User: A tryptophan sits at the centre of this site, touched by both chains of an antibody Fv. The target is a bacterial DUF4258 domain-containing protein. What holds the starting antibody there, and how far can the answer be trusted?
Target sequence: MPILSLKSARSKIREILQGGHSTVFPTVHCKERMIERNVQMDDLLHLLFWGTVEHGQELDDKAQNIFRVTGGDIEGEPLIVVVQIVIEDNRLNCISVF
Starting antibody, heavy and light chains: VH: QVQLQESGPGLVKPSETLSLTCAVSGYSVSSIPYLGWIRQPPGKGLEWIGSILLRGSTYYNPSLKSRVTISVDTSKNQFSLKLSSVTAADTAVYYCAGVDTTSSGLYNWGQGTLVTVSS VL: QSVLTQPPSVSAAPGQKVTISCSGSSSNIGNYYVSWYQQLPGTAPKRLIYDNSDRASGIPDRFSGSKSGTSATLGITGLQTGDEADYYCGTQGSGETWVFGGGTKLEIK

Predicted starting complex, target first:
């Protein structure tokens, strides 16, 4: 599994998003966080497309292609998603929102 | 190699509907994730009109929202703008532009087409 | 009128440098990548800078961009008469909108 640079990760996220929301998979934890924050799926798709991609903060994130995407929800309120890019499955696993 | 070209009537009468098309060549319109319309009144700045995203959503400038429709025709490889009930304030050069997957900002601006609203 | 604020004009002599500011808010510049556009007289805008600081293809390195907080800056060094143009900043805004600055006219003496 190739380790993605920040620019490659941003490009891959946008390529995967062209398949629509069916390529974006929030975990159970992420769904719970979305409810707590009043974050809808459209807010998540917005952030993933327009947000700034940063490296994940945990030691093994780089090897797993886990990134932070920072920006805002559709209303402009700050939002962060932790996302894993699964290249071989053409999908995004959303681990948490902040 | 993606090229965008605006076309439509250069003169529109007040109260009528301005209709423009943006022809896409060198690439499928369905593969461009973001396509937008921007206008510029003579001697003034750029104003975003609205956009259509590949995932199916359209978004419009709130100041124009009630009068604007943006749509895509994949069979003709085009996307279009309709702006209803025009006045002289809608006289502008109209541009189409898009965003690809590799970068931010509006890339591949068309050449623009002047639309004059006059009796 | 414009959501992002730019100075209306800047001027300098050939060979000098200028900076053009772009001031916004947390809901636009604070959240998103900033891009810069050059519009030569009578032409369509051309993207100069994207991703806050990356130059578009073919843009010489005397053009630079940066972002800090809710503000962005375009820098141009080694000014040439061909740089005389209008310059716009742009970014994503709230409500899935796109927003531009009001534009800055660069005059070369």
């Amino acid at each position: 599994m190739p380790i993605l640079s920040l620019k490659s990760a941003r490009s891959k996220i946008r390529e995967i998003l062209q398949g629509g929301h069916s390529t974006v998979f929030p975990t159970v934890h992420c769904k719970e966080r979305m409810i707590e924050r009043n974050v809808q799926m459209d807010d998540l798709l917005h952030l993933l497309f327009w947000g700034t991609v940063e490296h994940g903060q945990e030691l093994d994130d780089k090897a797993q292609n886990i990134f932070r995407v920072t920006g805002g929800d559709i209303e402009g309120e700050p939002l962060i998603v932790v996302v894993q890019i699964v290249i071989e499955d053409n999908r995004l696993n959303c681990i948490s929102v902040f | 190699q993606v090229q965008l070209q605006e076309s439509g009537p250069g003169l529109v009468k007040p109260s009528e509907t301005l209709s423009l098309t943006c022809a896409v060549s060198g690439y499928s319109v369905s593969s461009i994730p973001y396509l937008g319309w921007i206008r510029q009144p003579p001697g003034k700045g750029l104003e975003w009109i609205g956009s259509i995203l590949l995932r199916g959503s359209t978004y419009y400038n709130p100041s124009l929202k009630s009068r604007v429709t943006i749509s895509v025709d994949t069979s003709k490889n085009q996307f279009s703008l309709k702006l209803s009930s025009v006045t002289a304030a809608d006289t502008a050069v109209y541009y189409c532009a898009g965003v690809d997957t590799t970068s931010s900002g509006l890339y591949n601006w068309g050449q623009g087409t002047l639309v004059t609203v006059s009796s | 009128q414009s959501v992002l604020t730019q100075p209306p004009s800047v001027s300098a002599a050939p060979g000098q440098k200028v900076t053009i500011s772009c001031s916004g808010s947390s809901s636009n510049i604070g959240n998103y990548y900033v891009s810069w556009y050059q519009q030569l007289p009578g032409t369509a805008p051309k993207r100069l800078i994207y991703d806050n600081s990356d130059r578009a293809s073919g843009i010489p390195d005397r053009f630079s961009g940066s972002k800090s907080g809710t503000s962005a800056t375009l820098g141009i060094t080694g000014l040439q008469t061909g740089d005389e143009a209008d310059y716009y900043c742009g970014t994503q805004g709230s409500g899935e909108t796109w927003v531009f600055g009001g534009g800055t006219k660069l005059e070369i003496k």

Expert: Every structure here is a computed prediction, and every verdict on binding is inferred from such structures; nothing was measured. Residues are numbered sequentially along each chain.

The tryptophan is target Trp50. Heavy Tyr34 and light Tyr32, Gln92, Glu96 and Trp98 all contact it in the model. Beside it, heavy Pro33 lies against target Phe49. At the light chain's edge, Asp51 and Asp54 form salt bridges with a basic patch, target Lys7 and Arg10. Light Asn31 and Tyr33 follow the strands around target Thr52 and Gly71, while the heavy CDR-H3 runs past target Arg14. This is the first baseline.

User: Take a double mutant: S104N in heavy CDR-H3 and N31Y in light CDR-L1. What does the pair do to the strength of the complex?

Expert: It is predicted to strengthen it, so this mutant becomes the baseline. Light Asn31 touches target Gly71 and its side chain hydrogen-bonds to the backbone of Gly76. Tyr31 covers both Gly71 and Gly72, and its own backbone bonds to Thr52. Heavy residue 104 makes only slight contact either way, near Arg14. A likely reason for the gain is the broader aromatic surface over the glycines, but the two substitutions aren't tested apart. The gain also comes despite the loss of two CDR-H3 backbone bonds to Arg14.

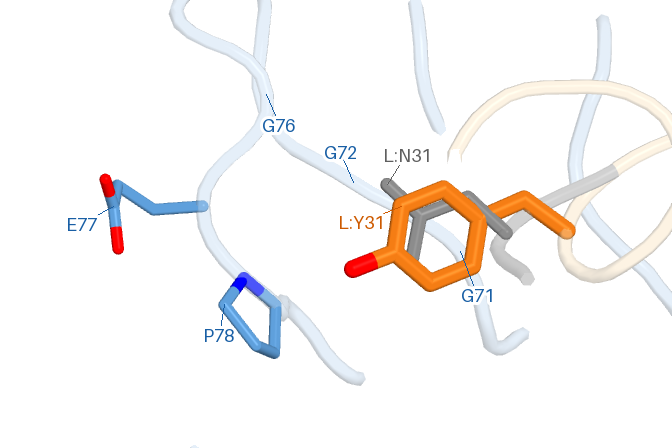
Light N31Y beside target Gly71, Gly72 and Gly76, with the old side chain in gray, the new one in orange and the target's residues in blue. These views use one predicted model apiece and draw its polar contacts as dashes; some don't hold up in repeat predictions, and the text doesn't count them.

User: Next, L53F in heavy CDR-H2. Summarise the binding consequence.

Expert: Binding is predicted to be essentially unaltered, and the baseline stays. Leu53 has no lasting contact with the target, whereas Phe53 reaches target Phe49 and Trp50. In exchange, heavy Tyr34 loses its packing on Phe49 and its hydrogen bond to Trp50. The new aromatic contact probably just offsets what its neighbour gives up.

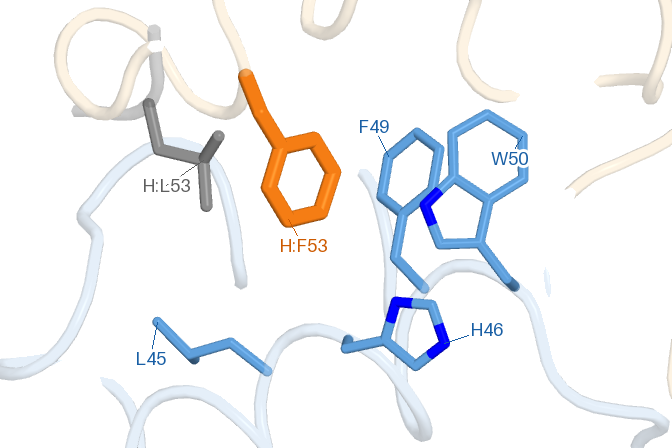
Heavy L53F near target Phe49 and Trp50.

User: Now Y34L in heavy CDR-H1 together with R55V in heavy CDR-H2. In which direction does binding change?

Expert: Sharply downward, by prediction, so the baseline is kept. Tyr34 packs on target Phe49 and Trp50 and hydrogen-bonds to Trp50; Leu34 keeps only the packing on Trp50. Arg55 forms a salt bridge with target Asp42, and Val55 finds no stable partner. Leucine can't replace the tyrosine's hydroxyl, and valine has no charge to offer the aspartate. Either loss could matter, and this mutant doesn't say which weighs more.

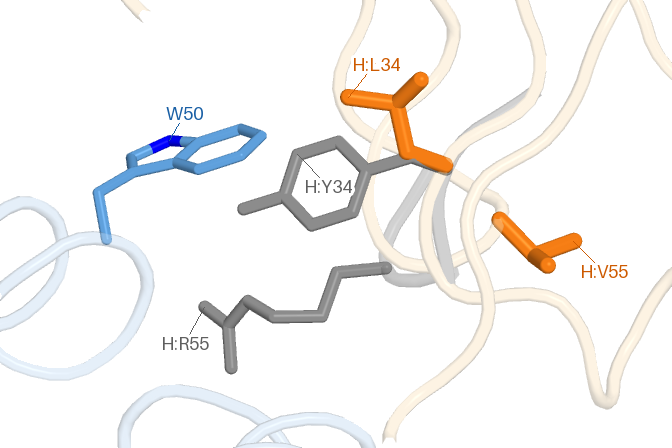
Heavy Y34L and R55V near target Trp50, with the old binder laid onto the new pose.

User: Is Q92R, in light CDR-L3, likely to hurt the interaction?

Expert: Yes, it is predicted to hurt it badly, and the baseline is unchanged. Gln92 packs on target His46 and Trp50 and hydrogen-bonds to Trp50. Arg92 keeps only the packing on Trp50, although light Trp98 gains contact with that same residue. The lost polar contact fits the direction of the result, but the contacts alone don't account for so large a drop.

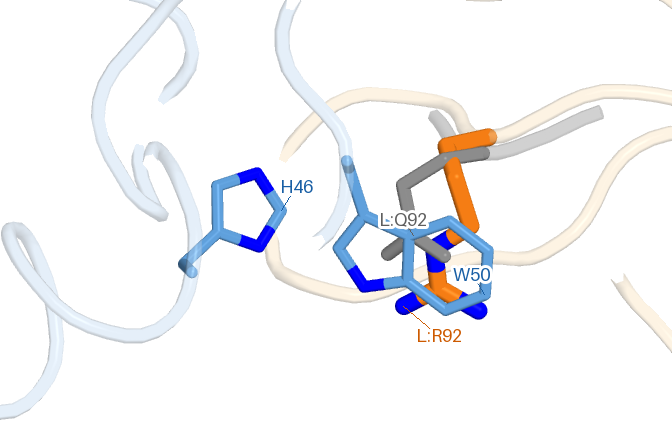
Light Q92R beside target His46 and Trp50.

User: Does combining S31K in heavy CDR-H1 with Y33F in light CDR-L1 push the affinity up or down?

Expert: Down, and by a wide margin in the prediction; the baseline stands. In the baseline, the backbone of heavy Ser31 bonds to target Gln18. Light Tyr33 packs on Arg10, Gly51 and Thr52, and its side chain hydrogen-bonds to the backbone of Val53. For the mutant, the model can't place the binder reliably, so there are no new contacts to interpret. Phenylalanine lacks the hydroxyl needed for the Val53 bond, which may contribute, but the lysine came with it and the blame can't be divided.

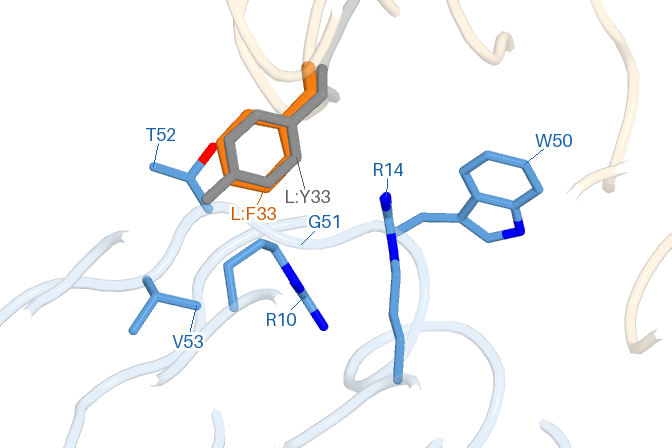
Light Y33F near target Arg10, Thr52 and Val53.

User: How would a triple mutant change the antibody's engagement with the target: T101P in heavy CDR-H3, with Q92R and G95N in light CDR-L3?

Expert: It is predicted to weaken engagement severely, so the baseline remains. Heavy Thr101 packs on target Arg14, Glu15 and Gln18 and hydrogen-bonds to Gln18; Pro101 keeps only the Gln18 packing. Arg92 again loses His46. Light Gly95 shares a backbone-to-backbone hydrogen bond with target Ile74, and Asn95 merely grazes that stretch. Heavy Tyr34 also loses Phe49 and its bond to Trp50. Q92R alone already scores poorly on this baseline, so the shares of the other two stay unknown.

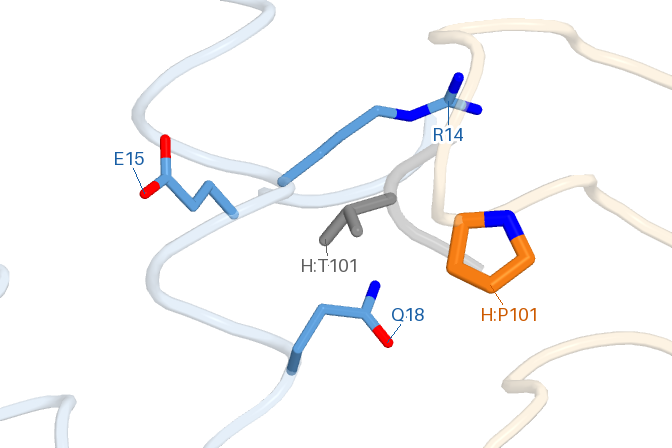
Heavy T101P near target Arg14, Glu15 and Gln18.

User: What does Y27F, in heavy CDR-H1, do to the strength of the complex?

Expert: Nothing notable, according to the prediction, and the baseline is retained. Tyr27 lies at the rim with only slight contact to target Gln18, and Phe27 sits there in the same way. The hydroxyl probably does little for binding at this spot, since no hydrogen bond to the target depends on it.

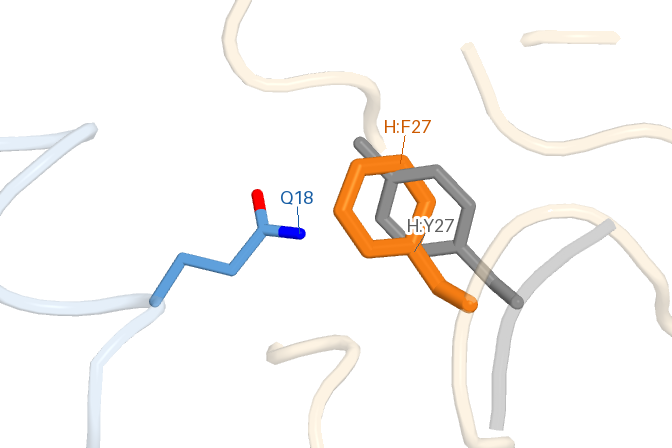
Heavy Y27F at the edge of the site, near target Gln18.

User: Another triple mutant keeps T101P in heavy CDR-H3 and Q92R in light CDR-L3, but pairs them with E96Y in the same light loop. Summarise the consequence.

Expert: Enhanced binding is predicted, and this mutant becomes the baseline. Light Glu96 packs on target His46 and Ile74 and hydrogen-bonds to His46. Tyr96 packs on His46, Ile74, Asp43 and Asp73, and hydrogen-bonds to Asp43. Swapping an acid for a neutral aromatic beside two aspartates is a plausible source of the gain. Pro101 holds Gln18 by packing and a backbone bond, while Arg92 still packs on Trp50. Arginine at 92 is therefore tolerated in this company, though E96Y is never tested alone.

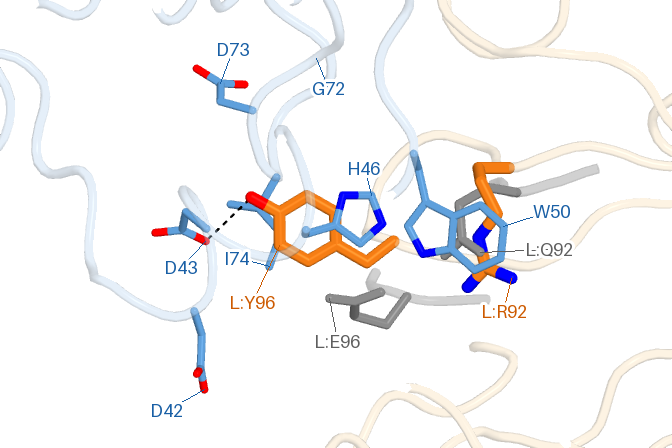
Light E96Y and Q92R around target Asp43, His46, Trp50 and Asp73.

User: For G105S, in heavy CDR-H3, what is the direction of any change?

Expert: Strongly downward in the prediction, leaving the baseline in place. Gly105 only just reaches target Arg14, and Ser105 has no stable contact, so the direct change is small. Around it, heavy Asn104 loses its backbone bond to Arg14 and heavy Tyr107 loses Trp50, while Asn104 picks up packing on both of those target residues. Glycine is the most flexible residue, so the loop may depend on it for its shape. That is an inference; the mixed contacts don't settle it.

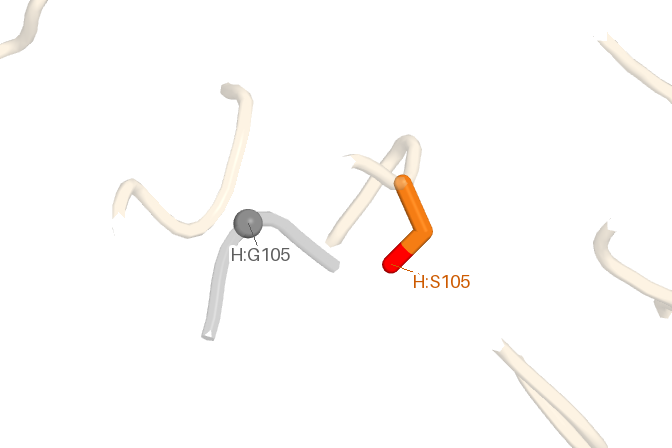
Heavy G105S in CDR-H3, with the old binder laid onto the new pose and no target residue close enough to draw.

User: Is D51Y, in light CDR-L2, likely to hurt the interaction?

Expert: Yes, very much so by prediction, and the baseline holds. Asp51 packs on target Arg10 and forms a salt bridge with it. With Tyr51 the model finds no dependable placement for the antibody. Tyrosine carries no negative charge to pair with the arginine, which is the likeliest reason for the loss.

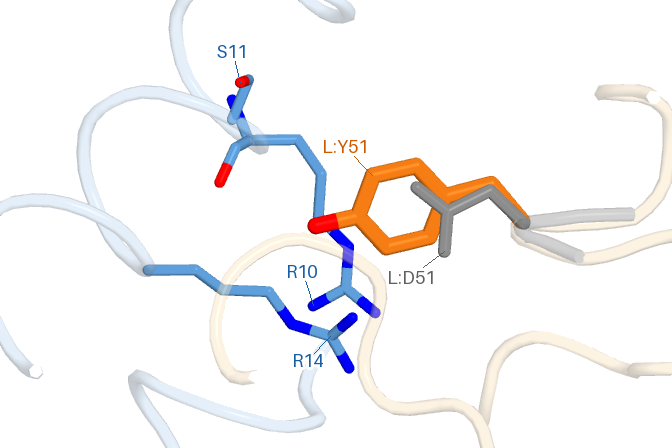
Light D51Y near target Arg10 and Arg14, with the variant laid onto the earlier design's pose.

User: Take Y32H in light CDR-L1 with R92F in light CDR-L3. Does the pair move affinity up or down?

Expert: Neither, as far as the prediction shows, and the baseline stays. Tyr32 packs on target His46, Trp50, Gly51 and Gly71, with a side-chain bond to the backbone of Gly72. His32 keeps Trp50 and the Gly72 bond but loses the rest. Phe92 packs on both His46 and Trp50, where Arg92 has Trp50 alone. The aromatic gain at 92 may balance the smaller footprint at 32, though the pair can't show each effect separately.

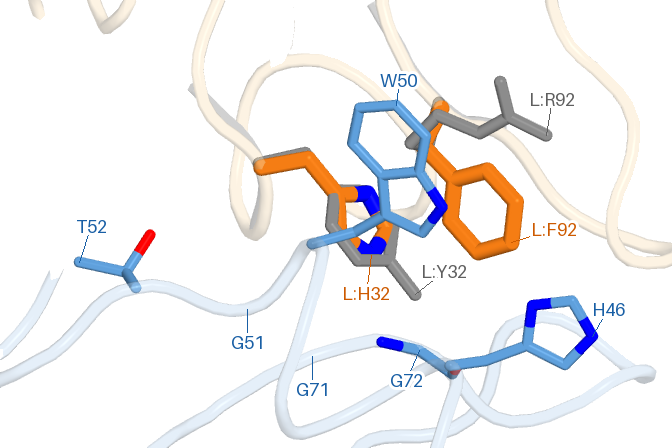
Light Y32H and R92F around target His46, Trp50 and Gly72.

User: How would D54T, in light CDR-L2, change engagement with the target?

Expert: It is predicted to weaken it, clearly but less drastically than D51Y, so the baseline is kept. Asp54 forms a salt bridge with target Lys7, and Thr54 only brushes against that lysine. Losing the negative charge is the simplest explanation. Contacts elsewhere shift both ways: light Trp98 gains Trp50, while heavy Tyr34 loses its hydrogen bond there.

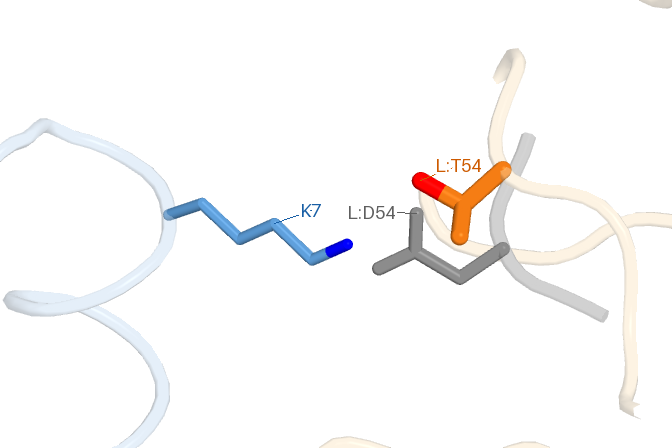
Light D54T beside target Lys7.

User: What does a triple mutant do to the strength of the complex: L106G in heavy CDR-H3, with Y31H and Y33G in light CDR-L1?

Expert: It is predicted to weaken it greatly, and the baseline remains. Heavy Leu106 has little contact, just near target Arg14. The two light tyrosines do much more: Tyr31 packs on Gly71 and Gly72 and bonds to Thr52 and Gly76, while Tyr33 packs on Arg10, Gly51 and Thr52 and bonds to the Val53 backbone. The mutant has no trustworthy pose. Glycine at 33 removes an entire aromatic side chain, a probable part of the damage, but the three changes can't be separated.

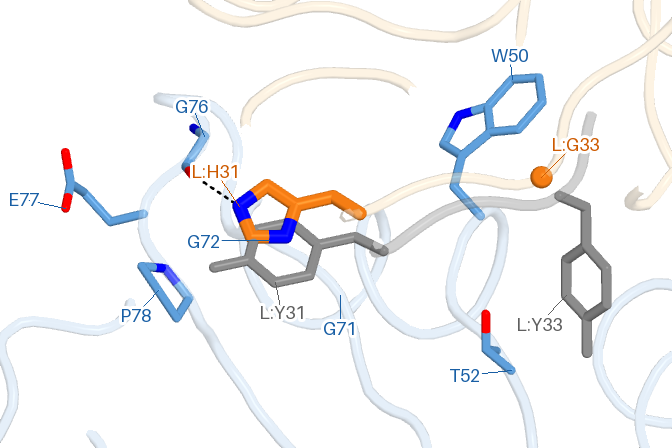
Light Y31H and Y33G near target Thr52, Gly71, Gly72 and Gly76.

User: Now G56E, in heavy CDR-H2. Summarise the binding consequence.

Expert: Enhanced binding is predicted, and this mutant becomes the baseline. Gly56 has no stable contact, whereas Glu56 packs on target His21. It also sits close to target Asp42, a like charge that should count against it. Nearby, heavy Leu53 gains Phe49 and Leu54 gains Leu17, though Tyr34 loses its hydrogen bond to Trp50. The added reach to His21 probably helps, but the contacts don't prove that it drives the gain.

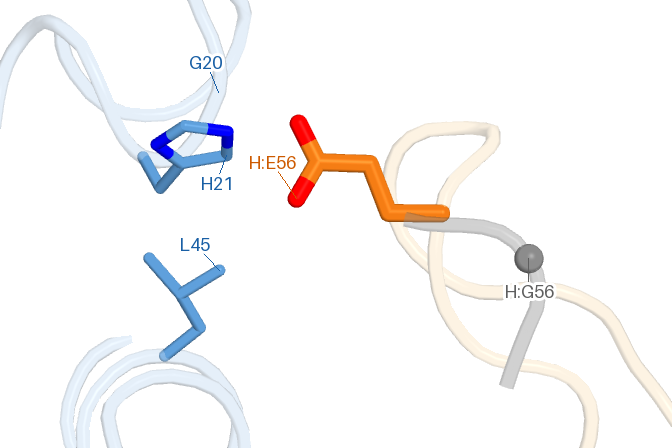
Heavy G56E near target His21 and Leu45.

User: Try L53F in heavy CDR-H2 again, on this new baseline. In which direction does binding change?

Expert: No directional change is predicted, so the baseline stays. Leu53 now packs on target His46 and Phe49; Phe53 keeps both and adds Leu45. Meanwhile heavy Leu54 loses Leu17. Both side chains are hydrophobic and seem to suit this greasy surface about equally well.

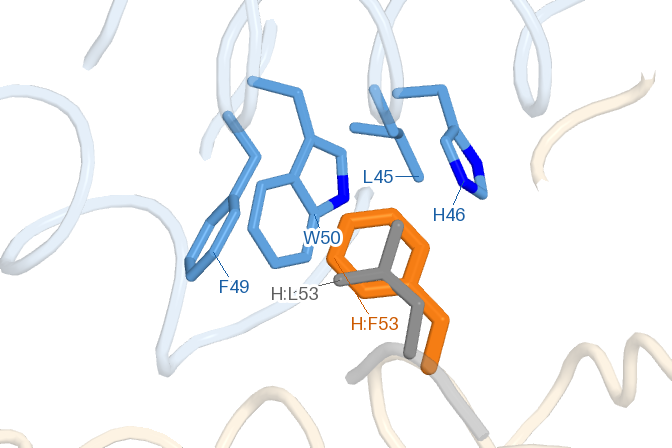
Heavy L53F against target Leu45, His46 and Phe49.

User: Which design ends up best, and how does it compare with the start?

Expert: The G56E mutant, which is predicted to bind far better than the start. It carries S104N, T101P and G56E in the heavy chain, and N31Y, Q92R and E96Y in the light chain. Its interface is modelled with confidence, but whether it truly binds is unknown.
Best design, heavy and light chains: VH: QVQLQESGPGLVKPSETLSLTCAVSGYSVSSIPYLGWIRQPPGKGLEWIGSILLRESTYYNPSLKSRVTISVDTSKNQFSLKLSSVTAADTAVYYCAGVDPTSNGLYNWGQGTLVTVSS VL: QSVLTQPPSVSAAPGQKVTISCSGSSSNIGYYYVSWYQQLPGTAPKRLIYDNSDRASGIPDRFSGSKSGTSATLGITGLQTGDEADYYCGTRGSGYTWVFGGGTKLEIK

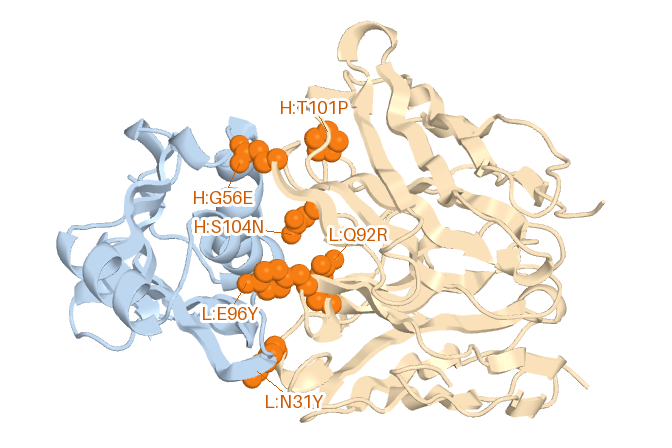
The whole final complex, with the target in pale blue, the binder in pale orange and the side chains that differ from the start as orange spheres.

User: What, then, does this target want from a binder?

Expert: The predictions favor four things.

First, cover the hydrophobic centre, target Phe49 and Trp50, with aromatic and greasy side chains. Heavy Tyr34 and light Trp98 contact it in the final model. Replacing Tyr34 with leucine went badly, though only alongside the loss of Arg55. Heavy 53 accepts leucine or phenylalanine equally.

Second, keep acids facing the basic patch. Light Asp51 pairs with Arg10 and Asp54 with Lys7, and each was costly to replace in a single substitution. This is the clearest lesson here.

Third, line the strands with light-chain tyrosines. Tyr31 lies over Gly71 and Gly72, and Tyr33 reaches the Val53 backbone. Mutants that altered Tyr33 did poorly, always with other changes present. Position 32 seems more forgiving, since histidine was tolerated there alongside Phe92.

Fourth, use a neutral aromatic that can hydrogen-bond near Asp43, as light Tyr96 does. Arginine at light 92 looks harmful beside Glu96 but acceptable beside Tyr96, so judge those two positions together.

At the heavy chain's edge, Glu56 is favored for its reach to His21, despite the nearby Asp42. What to avoid is stripping the charge from light 51 or 54, or replacing heavy Gly105, whose loop appears sensitive even though it hardly touches the target.